# Fitting a minibinder to a virion structural protein

This site asked a binder to satisfy exposed backbone hydrogen-bonding groups along a strand while covering a neighbouring helical surface where nonpolar and charged side chains mingle. The target was a virion structural protein from unclassified Caudoviricetes, possibly a single domain of it.

Target sequence: MLSFDNGVGTEFIALNRLPEYMRTDYESSKFSNAVRDGTIACEYGHPKLTGNAETDYKRATSINCNNGAALVIGIDPVHEKAKLIGFNVYIRPFGPFHDRIHAMIKKGIPMRLGVRGLKNADGILKEIITFDILSD

Starting 70-residue binder: LSKKVEDLTRKEKFKLVKKAYGGLMDGDPDAIPELSDEVVEDLVDNSPEFVIEFLKRMFTQKEIDEILSQ

Every structure, gain, loss and tie described here was computed rather than measured.

Initially, binder residues 22–26 paired with the backbone of target Val115, Gly117 and Lys119, while the binder's third helix covered target Tyr57 and Leu118. Each candidate made swaps in the template, meaning the best binder at that point.

## 1. K19E/G23F

The sequence containing K19E/G23F was predicted to bind more loosely than the template. In the binder's first helix, Glu19 lost the backbone hydrogen bond to target Ala121. On the strand, Phe23 gave up glycine's bond to target Lys119 and settled against Leu49, Asp56, Tyr57 and Ala60, partly displacing binder Leu24. Neither swap was isolated, and neither was kept.

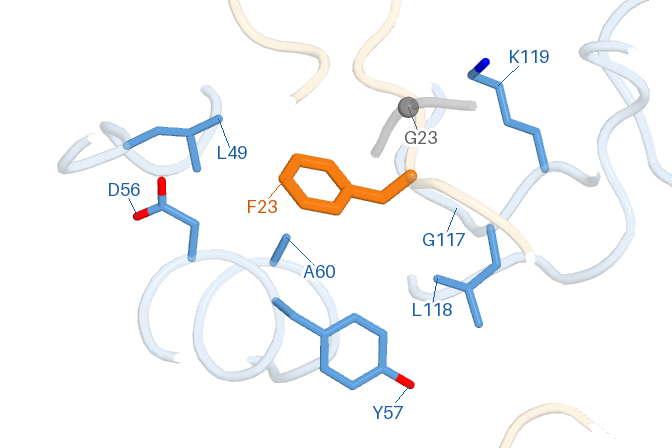
G23F near target Leu49, Asp56, Tyr57 and Ala60, with the old side chain gray, the new one orange and target residues blue. These views use one predicted model apiece and draw its polar contacts as dashes; the discussion ignores those that don't recur across predictions.

## 2. A20G/F54M

A20G/F54M produced tighter predicted binding and became the template. Gly20, like alanine, only grazed target residues 119–121, and Met54 took over phenylalanine's contact with target Tyr57. Binder Tyr21 gained packing against that ring and a hydrogen bond to the target's Ala53 backbone, while binder Arg57 left Tyr57. A smaller residue at 20 or a more flexible one at 54 may have let Tyr21 settle.

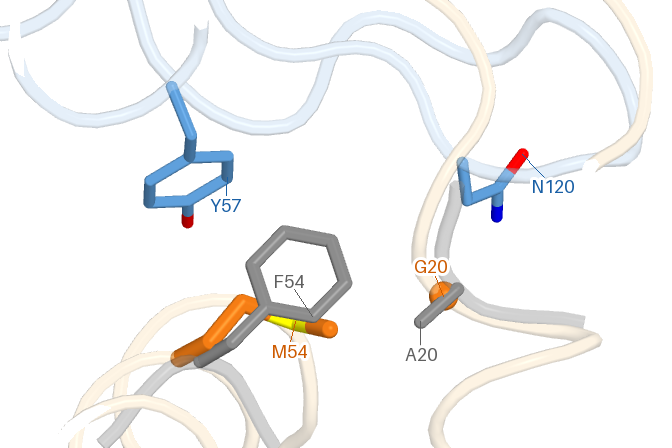
A20G/F54M with target Tyr57 and Asn120.

## 3. G20L/Y21W/A31F

Once G20L/Y21W/A31F was made, the modelled grip was far looser. Binder Trp21 still lay against target Ala53 and Tyr57 but, lacking tyrosine's hydroxyl, lost the hydrogen bond. Loop residue Phe31 reached target Leu49 and Asp56, binder Leu35 left Ala53, and Leu20 remained peripheral. The added bulk may have disturbed the binder's loops.

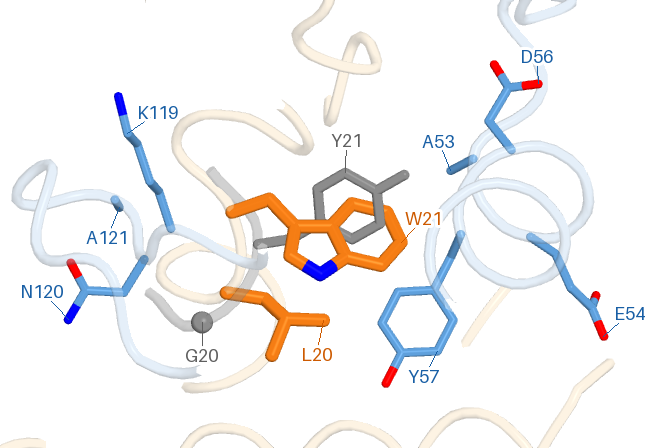
G20L/Y21W near target Ala53, Tyr57 and Asn120.

## 4. G23D/M25E/R57H

The complex bearing G23D/M25E/R57H was predicted to be far looser, with no reliable binding geometry. In the template, Gly23 had bonded to target Lys119, Met25 had rested on target His46, Pro47, Leu49 and Arg116, and Arg57 had formed a salt bridge with target Glu127. Burying two carboxylates on the strand was probably costly, and histidine is a short, mostly neutral substitute for arginine.

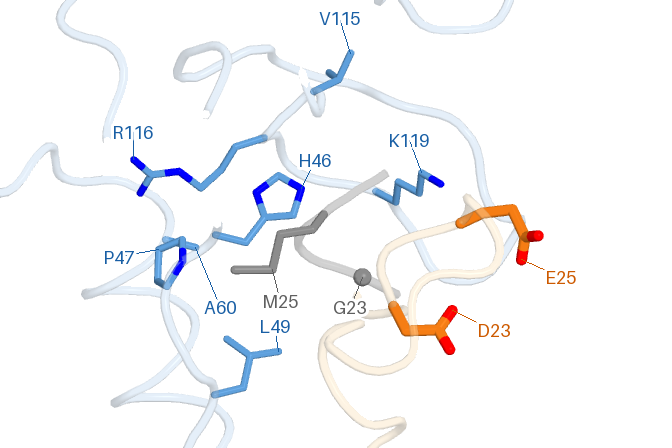
G23D/M25E laid onto the template's pose, near target His46, Pro47, Arg116 and Lys119.

## 5. G20P/F50T

The binder with G20P/F50T was expected to bind far less avidly and could not be placed with confidence. Threonine removed the third-helix ring that had covered target Glu54 and Tyr57. Proline replaced a glycine with little contact but could have distorted the first helix. Either might explain the loss.

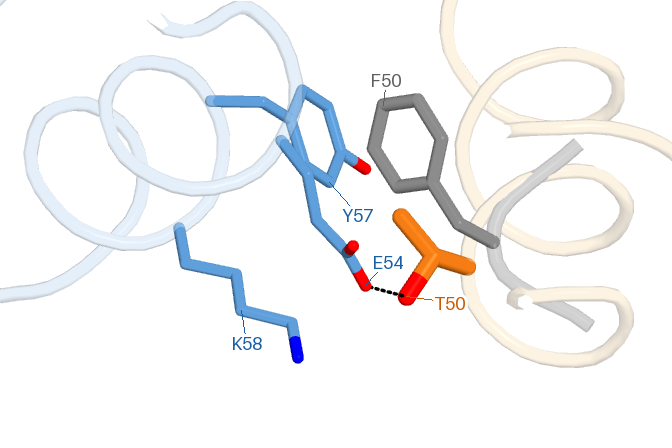
F50T beside target Glu54, Tyr57 and Lys58.

## 6. Y21W/L24H

The Y21W/L24H variant was predicted to associate about as readily as the template, which was retained. Binder His24 kept its backbone bond to target Gly117 but moved from the Leu49/Asp56/Tyr57/Ala60 patch to Val115, Lys119 and Leu125. Binder Trp21 traded the hydrogen bond to target Ala53 for a backbone bond to Ala121. Gains and losses apparently balanced, and position 24 proved able to reach a second surface.

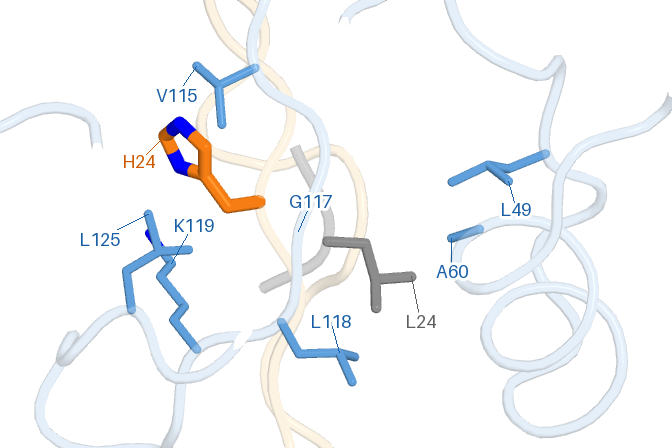
L24H among target Leu49, Val115, Lys119 and Leu125.

## 7. G20A/G23L/M25F

The sequence containing G20A/G23L/M25F bound far more loosely in the prediction, leaving no trustworthy geometry to explain why. All three swaps added bulk: at the first helix, at the strand position paired with target Lys119, and where flexible Met25 had fitted against target Pro47, Leu49 and Arg116. Crowding was plausible, but its source was unresolved.

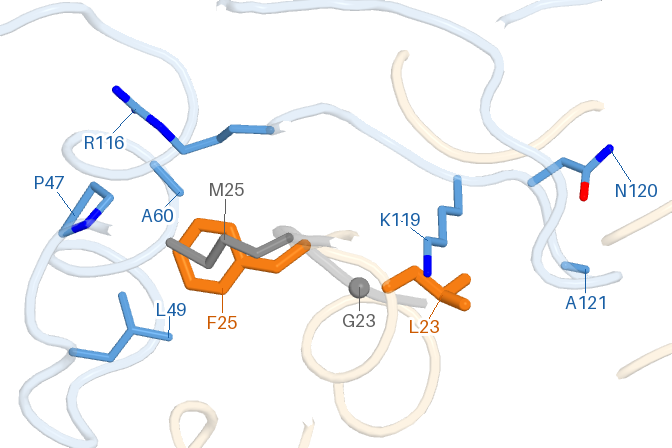
G23L/M25F near target Pro47, Leu49, Ala60 and Arg116.

## 8. D26P

D26P produced looser predicted binding than the template. Binder Asp26, just past the strand, had made a salt bridge with target Arg17 and a backbone bond with Val115. Proline, with neither charge nor amide hydrogen, lost both and touched target Leu125 instead. Binder Tyr21 also left target Ala53, suggesting that the disturbance spread.

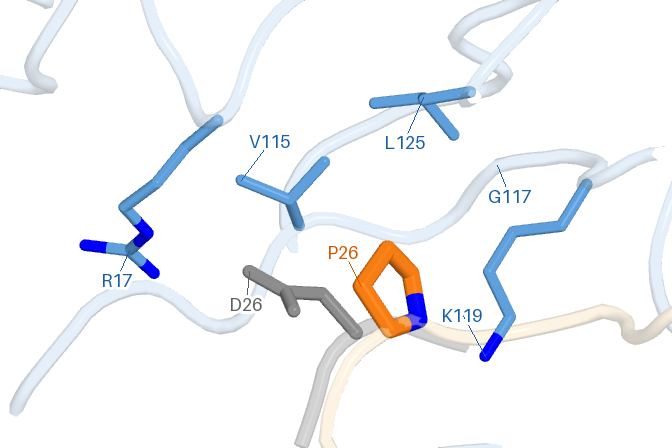
D26P with target Arg17, Val115 and Leu125.

## 9. L24V/I32Y/L43M

With L24V/I32Y/L43M in place, the computed grip loosened. Binder Val24 retained nonpolar packing but lost the backbone bond to target Gly117, and Tyr32 gave up isoleucine's contact with target Asp56. Met43, in the second helix, gained packing on target Ala53 and Glu54, while binder Tyr21 lost its hydrogen bond. The new packing apparently could not repay the missing bonds.

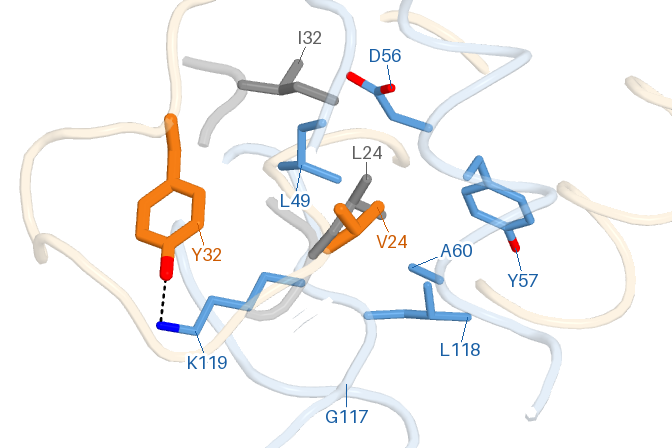
L24V/I32Y near target Leu49, Asp56, Tyr57 and Gly117.

## 10. G20S/E63L

The complex bearing G20S/E63L was predicted to be far looser. In the binder's fourth helix, Leu63 forfeited the salt bridge to target Lys126 and found no stable replacement. Ser20 made as little contact as glycine, so any cost there was not evident from the contacts.

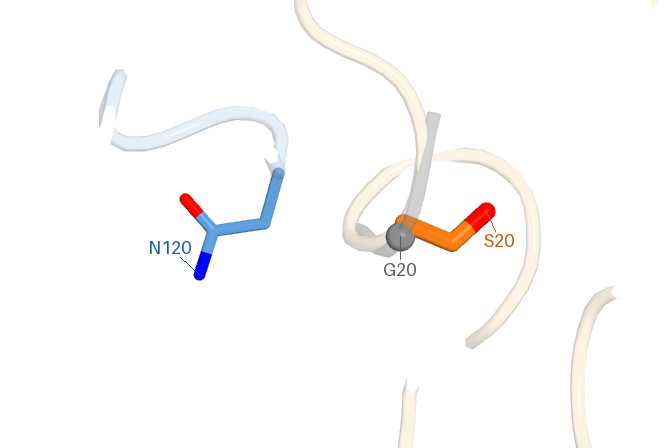
G20S beside target Asn120.

## 11. L43V/E63D

The binder with L43V/E63D was expected to bind less avidly. Val43, like leucine, only skimmed target Ala53. Asp63 preserved the negative charge but scarcely reached target Lys126, suggesting that the salt bridge needed glutamate's extra methylene.

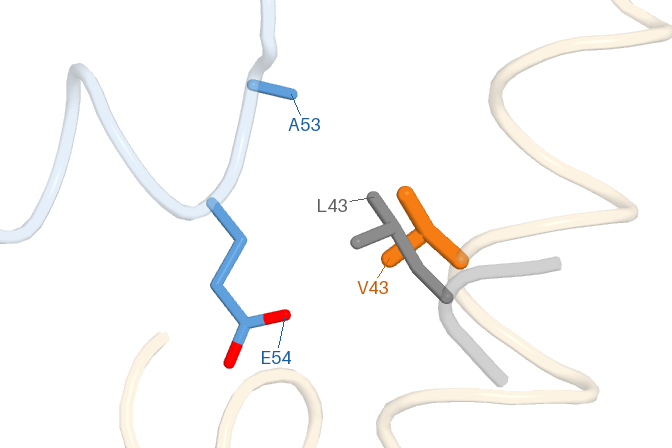
L43V beside target Ala53 and Glu54.

## 12. F50N/R57Y

The F50N/R57Y variant was predicted to associate far less readily and had no dependable placement. The binder's third helix lost both the ring that had covered target Glu54 and Tyr57 and the cation paired with target Glu127. Small, polar asparagine and neutral tyrosine were unlikely to fill those roles.

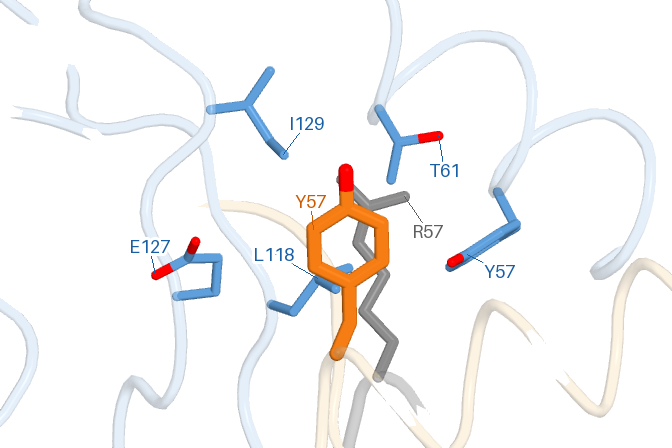
R57Y near target Thr61, Leu118 and Glu127.

## 13. L43Y/R57A

The sequence containing L43Y/R57A was modelled as binding more loosely. Binder Tyr43 added hydrogen bonds to target Asn52 and the Ala53 backbone, but binder Tyr21 lost its own bond to Ala53, perhaps through competition. Ala57 was too short to keep arginine's packing on target Thr61 and Leu118 and could not pair with Glu127.

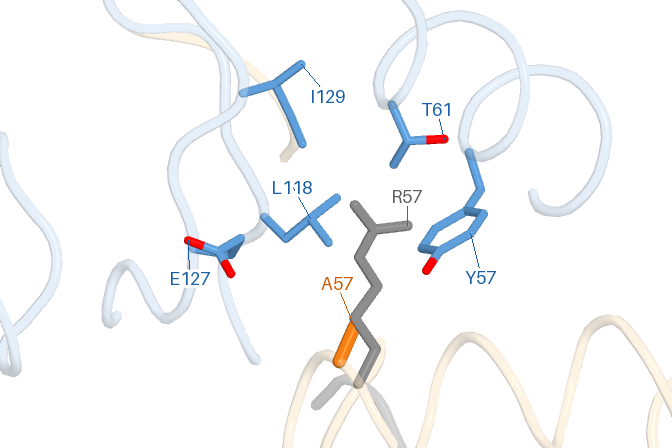
R57A near target Tyr57, Thr61, Leu118 and Glu127.

## 14. G23L

G23L produced tighter predicted binding and was carried into the template. Binder Leu23 lost the backbone bond to target Lys119 but took over Asp56, Tyr57 and Ala60 from binder Leu24, which now lay against target Val115, Gly117 and Leu125. Covering both surfaces probably outweighed the lost bond. This pointed to G20A, M25F or the combination as the trouble in candidate 7.

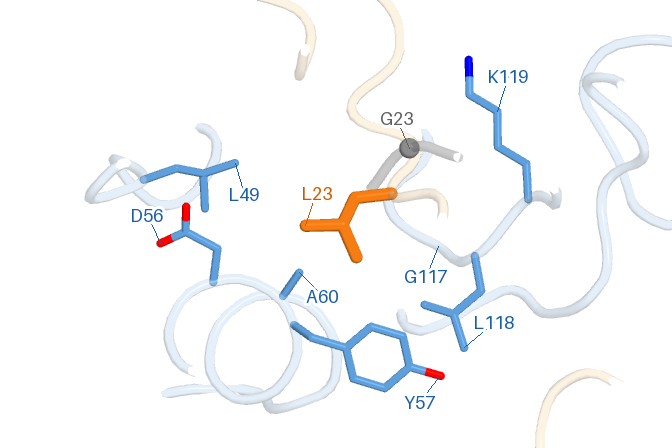
G23L with target Asp56, Tyr57, Ala60 and Lys119.

## 15. G22W/F50K/R57I

Once G22W/F50K/R57I was made, the predicted grip was far looser and the geometry uncertain. Tryptophan replaced a loop glycine bonded to the target's Lys119 backbone, possibly obstructing strand pairing. Lys50 put a charge where a ring had covered target Tyr57, and Ile57 removed the partner of target Glu127. Their separate costs were unknown.

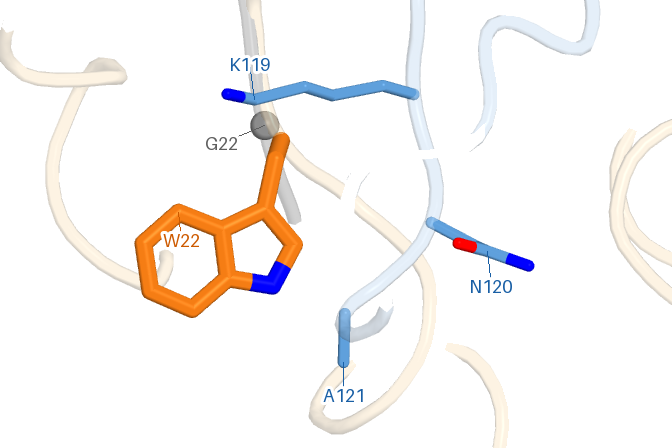
G22W beside target Lys119, Asn120 and Ala121.

## 16. M25E/G27M/R57K

The complex bearing M25E/G27M/R57K was computed to be far looser, with no convincing arrangement. Binder Gly27 had made no lasting contact, and Lys57 conserved the charge facing target Glu127. Suspicion therefore fell on Glu25, which, as in candidate 4, brought charge to a position facing target Pro47 and Leu49, though it was never tested alone.

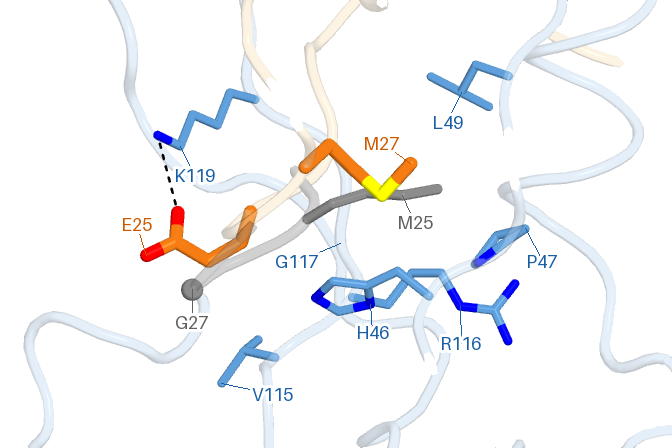
M25E/G27M near target His46, Pro47, Leu49 and Arg116.

## 17. L23F/L24F/D26E

The binder with L23F/L24F/D26E was expected to bind more avidly, and all three swaps were kept. Phe23 added target Leu49 to leucine's patch and recovered the backbone bond to Lys119. Phe24 extended its packing to target Leu118 and Lys119. Glu26 retained the salt bridge to target Arg17, adding contact with Gly114 and another hydrogen bond to the Val115 backbone. Broader rings and a longer acid plausibly filled the site better, although credit could not be divided.

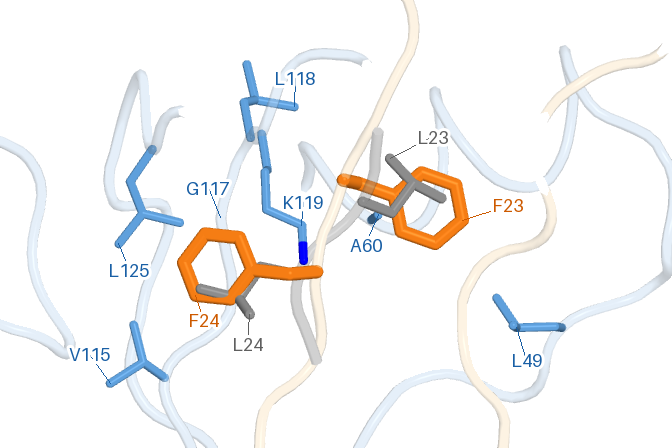
L23F/L24F among target Leu49, Ala60, Val115, Lys119 and Leu125.

## What the target wants

Candidate 17 was the best design, with far better predicted binding than the start. It carried A20G/G23F/L24F/D26E/F54M.

Final sequence: LSKKVEDLTRKEKFKLVKKGYGFFMEGDPDAIPELSDEVVEDLVDNSPEFVIEMLKRMFTQKEIDEILSQ

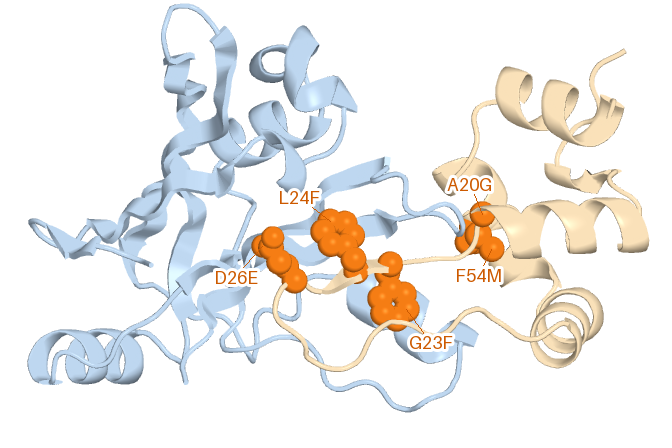
The final complex, with the target pale blue, the binder pale orange and side chains differing from the start as orange spheres.

The predictions favored a binder strand that paired with the target's Val115–Lys119 backbone and carried large nonpolar side chains at 23 and 24, one facing target Tyr57 and Ala60, the other Val115 and Leu125. They also favored flexible methionine at binder position 25, an acid at 26 for target Arg17, and tyrosine at 21 for target Ala53. Every candidate that replaced binder Gly20 fared far worse, though always with other swaps present.

On the binder's helices, the favored designs kept Phe50, Met54 and Met58 around target Tyr57 and Leu118, with two long charged side chains alongside: Arg57 for target Glu127 and Glu63 for target Lys126.

The predictions disfavored proline at binder position 26. On the weaker evidence of combined swaps, they also disfavored acids at 23 or 25, polar residues at 50, and shortening or neutralizing either helical salt bridge. Extra contacts from positions 31 or 43 did not rescue candidates that lost established interactions.